The target is a DUF4145 domain-containing protein from Paenibacillus.

Target sequence: MDQAFKAFEATISHIHEKICGSNYTGTTRLQLSSMIDRMSKRNMIDQEKQSRYHKLRNIRNMNAHPSFQT

Starting minibinder: SKKLRKLMKKLDNQLKRIFKSFNRFQNAMKKLKKAKGKGDVKKRAKRVAKTKNKFVKDMYKLSGISAQLLKEFAKHS

This is the structural model for those sequences.
Amino acid sequence: MDQAFKAFEATISHIHEKICGSNYTGTTRLQLSSMIDRMSKRNMIDQEKQSRYHKLRNIRNMNAHPSFQT
Amino acid sequence: SKKLRKLMKKLDNQLKRIFKSFNRFQNAMKKLKKAKGKGDVKKRAKRVAKTKNKFVKDMYKLSGISAQLLKEFAKHS
């Protein structure tokens, strides 16, 4: 499960780096949510893609909380 | 590239599939929480296991598509 989420994040990070430049602000790496939003703001992905990527990110967050997942 | 567009389309379609299987898994869990009696609990626990397995399989398929995308990106470096 974690491997699948990590592979997805790596994919999105790579796309963002190619089309929006650096994955960093100074020495701080951008969060995945910021990368997704930035690609959408720059019209590199449409709002449907933006929503889908955030929805998977939310599923990941739910799986990381033991009280919600078994 | 044409291959990248195909892989991105596969990614989009797989995400839609995951959302469907995750929703079914979540709904099965909600029904298990509301279950009354040993028979109902057993039945709904079986449904949770089935829907969880489908969701997990769909997530592993996403890993495969992601790996293909990363491999394709490496060709353009």

All structures and outcomes here are computed predictions, not measurements.

Problem. Binder F19 rests against target R52, K55, L56 and I59, and binder L70 against target A10. Does F19->D/L70->Q help or harm predicted binding?

Solution. It harms, so the starting design remains the parent. D19 forms a salt bridge with target K55 and Q70 a hydrogen bond with target T11, but binder D12 loses its bridge to target K49. The new polar contacts probably cannot replace the ring's broad nonpolar cover.

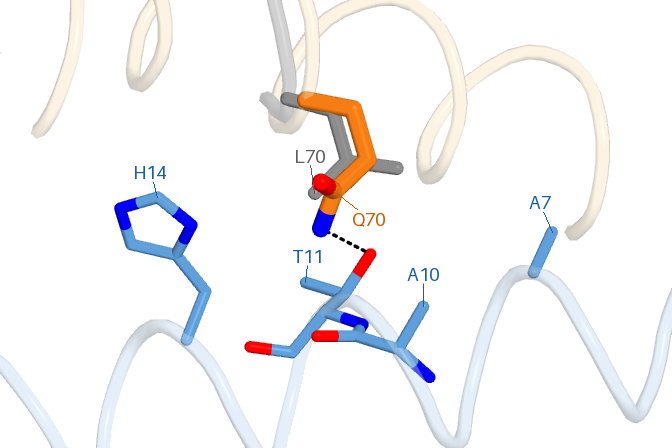
L70->Q near target A10 and T11, with the old side chain gray, the new one orange and target residues blue. Throughout, dashed lines are the polar contacts of just the one model drawn; only those that persist from model to model count as bonds in the text.

Problem. Binder D12 forms salt bridges with target K49 and R52, while V56 touches target M1. Does the D12->N/V56->T variant hold on more tightly?

Solution. Seemingly not; its predicted grip stays similar, and the parent stands. N12 hydrogen-bonds to target R52 and Y53, perhaps offsetting the lost charge, and T56 still meets target M1.

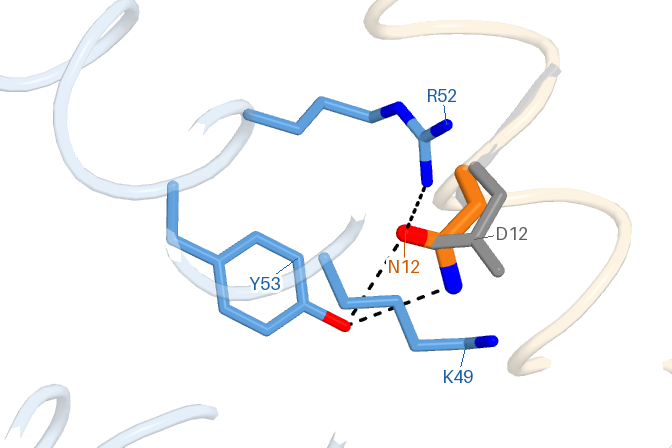
D12->N beside target K49, R52 and Y53.

Problem. Binder F19 spans target R52, K55, L56 and I59, while L62 grazes target F8 and L56. Does F19->M/L62->F enhance binding?

Solution. No, it reduces predicted binding. F62 settles against target F8, but M19 reaches only target K55 and L56, and binder F55 leaves target I59. Those losses may outweigh the gain.

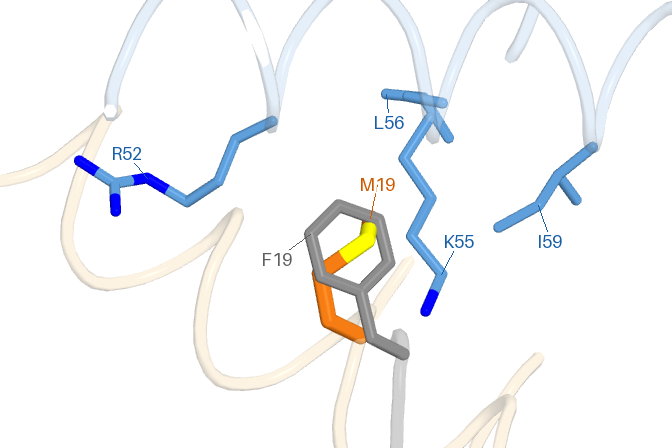
F19->M among target R52, K55, L56 and I59.

Problem. Binder L11 brushes target F8 and Y53, Q26 brushes target M62 and F68, and A67 has no stable partner. What does L11->R/Q26->L/A67->R do to the strength of the complex?

Solution. It is predicted to weaken it greatly. No reliable bound arrangement emerges, so contacts cannot tell us which mutation is responsible.

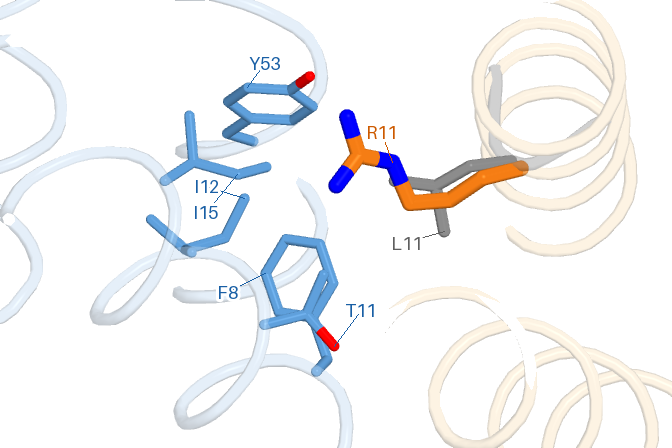
L11->R, laid onto the parent's pose, near target F8, T11 and Y53.

Problem. Binder L11 only skims target F8 and Y53, and binder F25 makes no lasting contact. Verdict on L11->A/F25->A?

Solution. Detrimental, by prediction. A11 loses touch with the target, while A25 grazes target F68. The contacts explain little; the larger side chains may support the binder's own helices.

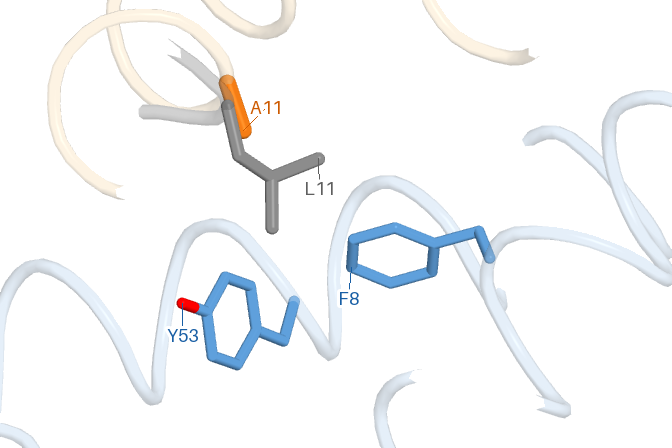
L11->A near target F8 and Y53.

Problem. Binder D12 pairs with target K49 and R52, L15 lies against target R52, Y53 and L56, and Y60 brushes target M1. Does D12->N/L15->A/Y60->F help or harm?

Solution. It harms predicted binding severely, leaving the binder's placement uncertain. Since D12->N is tolerated alongside V56->T, and Y60->F is conservative, suspicion falls on L15->A, which strips away a well-embedded nonpolar side chain.

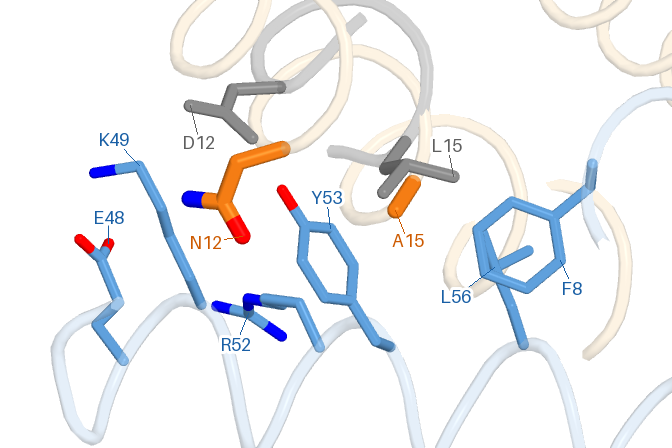
D12->N/L15->A facing target K49, R52, Y53 and L56.

Problem. Binder F19 covers target R52, K55, L56 and I59, while M29 just reaches target F68. Does the F19->Y/M29->E variant hold on more tightly?

Solution. Seemingly not; its modelled grip loosens. Y19 keeps only target K55, and E29 finds no steady partner. A hydroxyl may sit poorly near target L56 and I59, although the glutamate could also contribute.

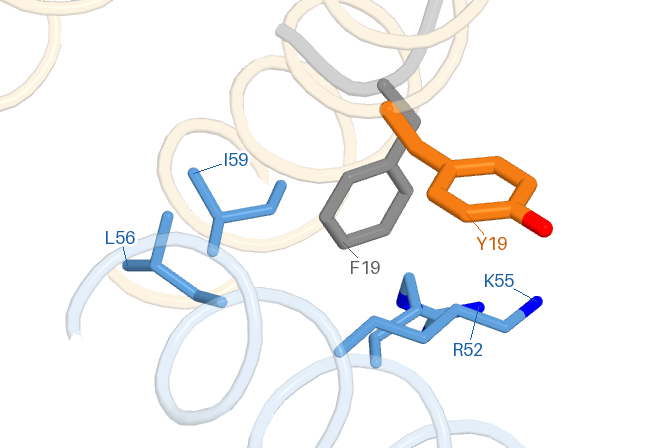
F19->Y beside target R52, K55, L56 and I59.

Problem. One turn along from F19 and its patch, binder F22 presses on target I59 and M62; far away, H76 grazes target K18. Does F19->M/F22->L/H76->N enhance binding?

Solution. No, predicted binding falls sharply. Here M19 keeps the ring's partners and N76 still grazes target K18, but L22 loses target M62 and binder F55 loses target I59. Removing neighbouring rings plausibly leaves this nonpolar surface underfilled.

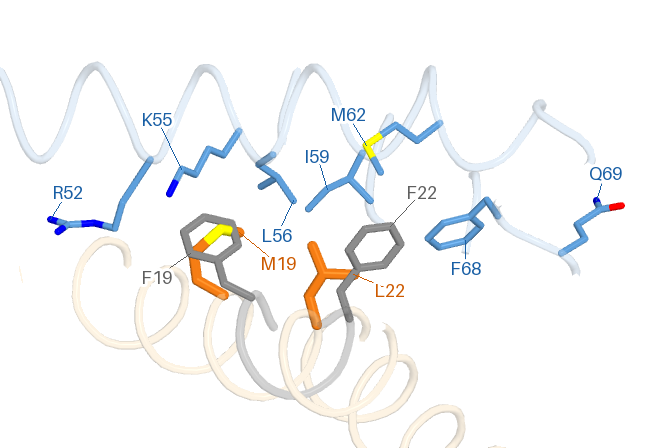
F19->M/F22->L with target K55, L56, I59 and M62.

Problem. Binder D12 bridges to target K49 and R52, and F22 covers target I59 and M62. What does D12->S/F22->L do to the strength of the complex?

Solution. It weakens the computed complex greatly, and no dependable pose remains. Giving up charge pairing and aromatic bulk together may be too costly.

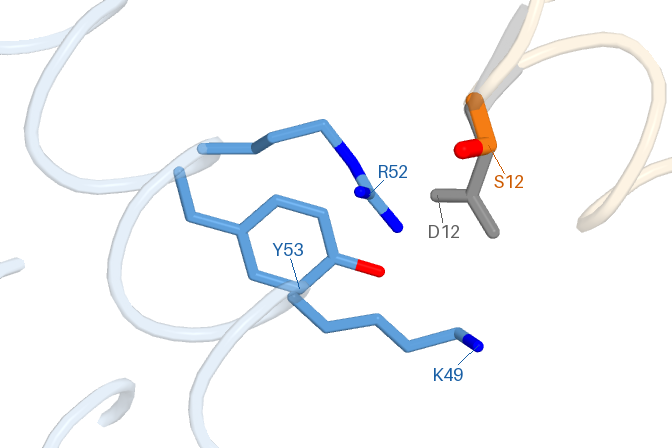
D12->S, laid onto the parent's pose, beside target K49, R52 and Y53.

Problem. Binder F19 contacts target R52, K55, L56 and I59, while binder F25 has no regular partner. Verdict on F19->I/F25->R?

Solution. Beneficial in the prediction, and this variant becomes the parent. I19 retains target R52 and K55, and R25 lightly meets target N63, F68 and Q69, though binder D12 loses its bridge to target K49. The contacts do not clearly explain the gain; isoleucine may preserve enough packing while arginine extends the interface.

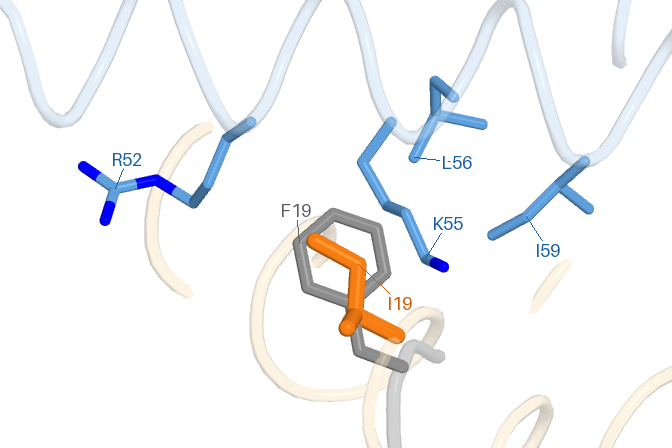
F19->I among target R52, K55, L56 and I59.

Problem. Binder I19 leans on target R52 and K55, F73 on target H14, I15 and K18, and H76 brushes that same K18. Does I19->D/F73->Y/H76->N help or harm?

Solution. It harms predicted binding. D19 bridges to target K55, Y73 loses target H14, and N76 changes little. Again, a salt bridge from position 19 seems a poor substitute for nonpolar contact, though the tyrosine may share the blame.

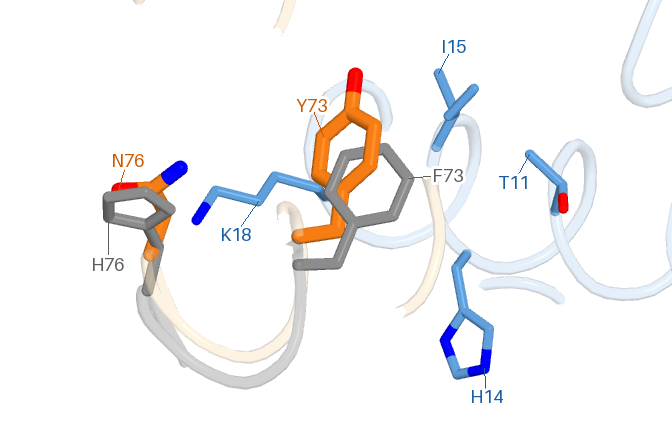
F73->Y/H76->N near target H14, I15 and K18.

Problem. Binder L11 skims target T11, and M59 nestles among target M1, A4 and F5. Does the L11->P/M59->I variant hold on more tightly?

Solution. Seemingly not; its predicted grip loosens drastically. P11 makes no stable contact, and the new isoleucine misses target A4. Proline probably distorts the binder's first helix, while a branched side chain lacks methionine's reach.

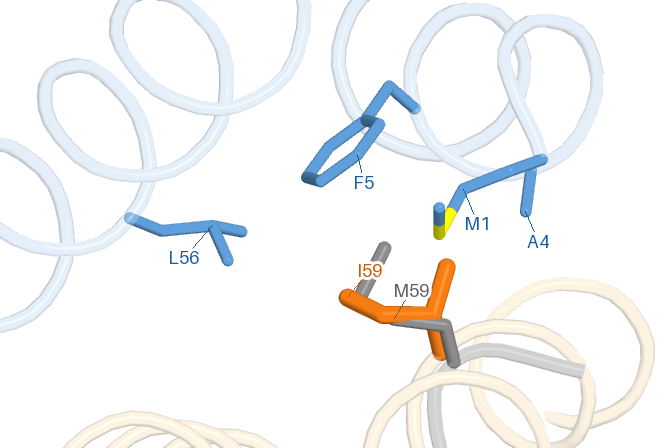
M59->I against target M1, A4 and F5.

Problem. Binder K16 lies against target R52 despite their like charges, and L69 touches target T11. Does K16->L/L69->K enhance binding?

Solution. No, it reduces computed binding. L16 keeps target R52 without the repulsion, but K69 lets go of target T11 and binder F73 loses target I15. Lost packing along the second helix likely outweighs any electrostatic relief.

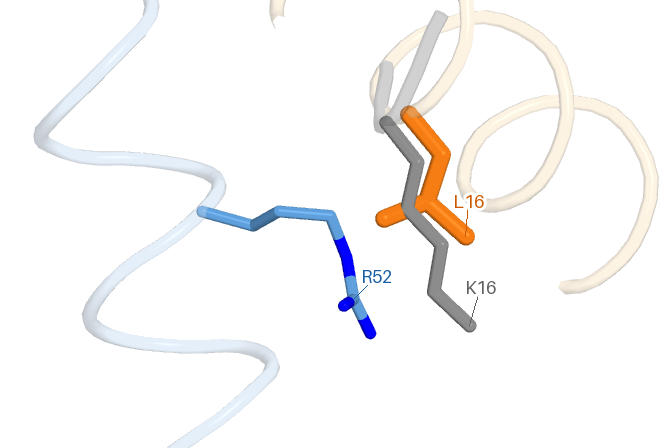
K16->L beside target R52.

Problem. Binder F22 sits on target I59 and M62, Q26 grazes that M62, and S63 meets target A4. What does F22->L/Q26->E/S63->V do to the strength of the complex?

Solution. It weakens the modelled complex. V63 touches target Q3 and A4, but L22 keeps only target I59 and E26 has no steady partner. Uncovering target M62 is a plausible cost.

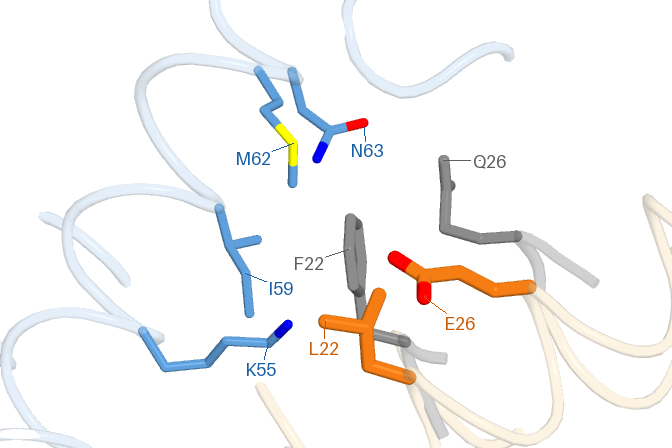
F22->L/Q26->E near target I59, M62 and N63.

Problem. Binder I19 rests on target R52 and K55, and L62 on target F8. Verdict on I19->Q/L62->I?

Solution. Strongly detrimental to predicted binding. Q19 merely skims target K55 and I59. I62 keeps target F8, but binder S63 and L70 lose target A4 and A10, respectively. Polarity at 19 and altered branching at 62 may unsettle both helices' fit.

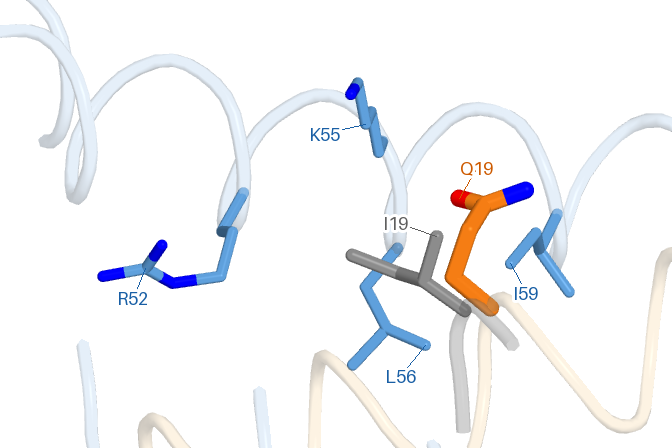
I19->Q facing target R52, K55, L56 and I59.

Problem. Binder K16 touches target R52, I19 touches target R52 and K55, and S66 meets target A7. Does K16->R/I19->V/S66->D help or harm?

Solution. It harms, according to the prediction. R16 gains a salt bridge to target E48, and D66 hydrogen-bonds to target T11 and the F8 backbone. Yet the like charge beside target R52 persists, and V19 keeps only target K55. Stripping water from the aspartate may also cost more than its bonds return.

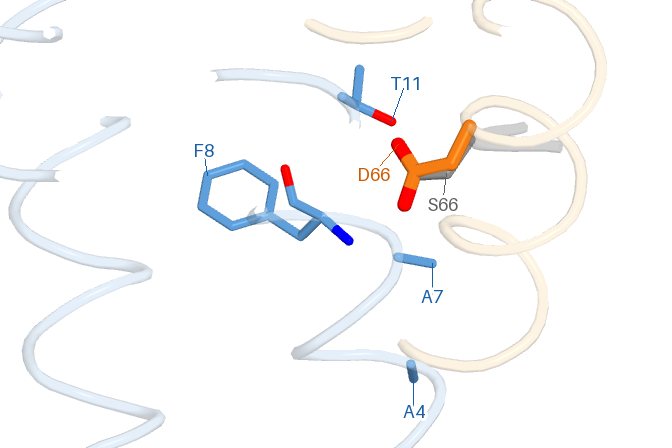
S66->D near target A7, F8 and T11.

Problem. Binder I18 contacts target L56, F22 covers target I59 and M62, and S63 meets target A4. Does the I18->L/F22->L/S63->N variant hold on more tightly?

Solution. Seemingly not; its computed grip is far looser. L18 shifts to target I59, L22 keeps both partners, and N63 bonds to the backbone of target A4. Binder F55, however, loses target M1 and I59, suggesting disrupted packing. Every variant carrying F22->L fares poorly, though none isolates it.

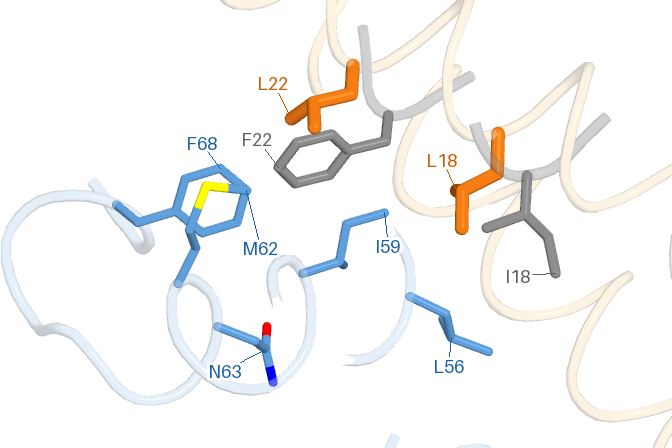
I18->L/F22->L with target L56, I59 and M62.

Problem. Binder K16 adjoins target R52, Q26 brushes target M62, and F73 lies on target H14, I15 and K18. Does K16->I/Q26->L/F73->L enhance binding?

Solution. Yes, it enhances predicted binding, and this variant becomes the parent. I16 rests on target R52, L26 engages target M62 and F68, and L73 keeps target H14 and I15. Binder D12 also regains its bridge to target K49. Less repulsion and wider nonpolar cover probably contribute, but their shares cannot be separated.

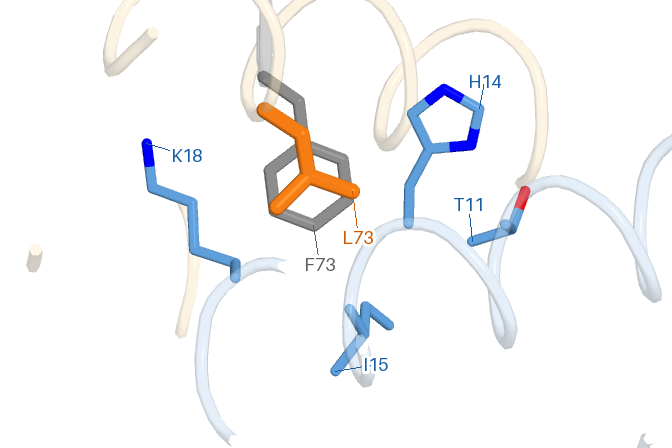
F73->L beside target H14, I15 and K18.

Problem. Binder L11 now touches target F8, L15 sits among target F8, R52, Y53 and L56, and A67 has no steady partner. What does L11->R/L15->I/A67->R do to the strength of the complex?

Solution. Nothing notable is predicted, so the parent stays. R11 keeps target F8 and hydrogen-bonds to target T11 and Y53, the isoleucine retains leucine's partners, and R67 skims target Q3 and A7. Binder D12 loses its salt bridges, perhaps cancelling the gains. This variant contains all of L11->R/Q26->L/A67->R, so damaging in the starting design, which suggests that their effect depends on the surrounding residues.

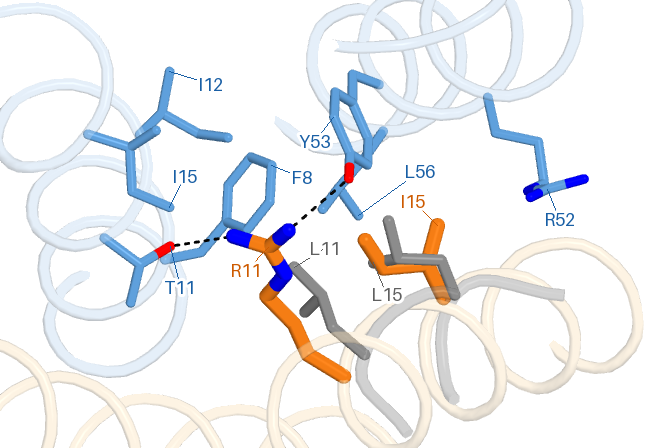
L11->R/L15->I near target F8, T11, Y53 and L56.

The best design overall carries K16->I/F19->I/F25->R/Q26->L/F73->L: SKKLRKLMKKLDNQLIRIIKSFNRRLNAMKKLKKAKGKGDVKKRAKRVAKTKNKFVKDMYKLSGISAQLLKELAKHS

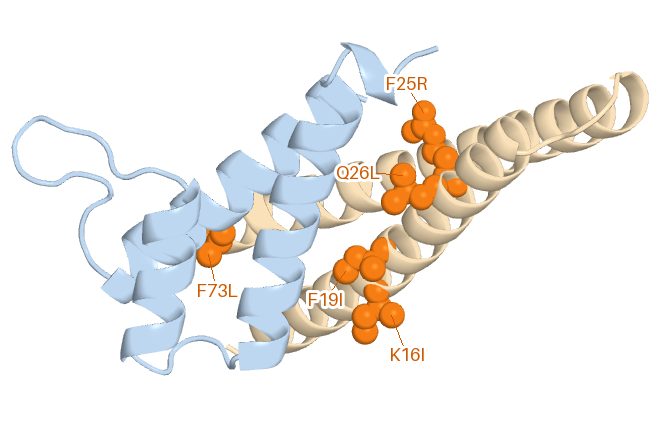
The final complex, with the target pale blue, the binder pale orange and side chains that differ from the start as orange spheres.

What, then, does this target want? The predictions favor broad nonpolar contact with a few polar anchors. On the binder's first helix, that means leucine or isoleucine at 15 against target F8, Y53 and L56, isoleucines at 16 and 19 along target R52, and phenylalanine at 22 with leucine at 26 over target M62 and F68. Binder D12 pairs with target K49 and R52, though asparagine appears tolerable, and R25 hydrogen-bonds to target N63.

On the second helix, they favor keeping F55 and M59 around target M1, small serines at 63 and 66 opposite target A4 and A7, and leucines at 69, 70 and 73 along the target's A10 to I15 face. They disfavor polar residues at 19, leucine at 22, alanine at 15, proline at 11 and lysine at 69, although each appears only alongside other mutations. Across these variants, a new salt bridge or hydrogen bond seldom seems to repay lost packing.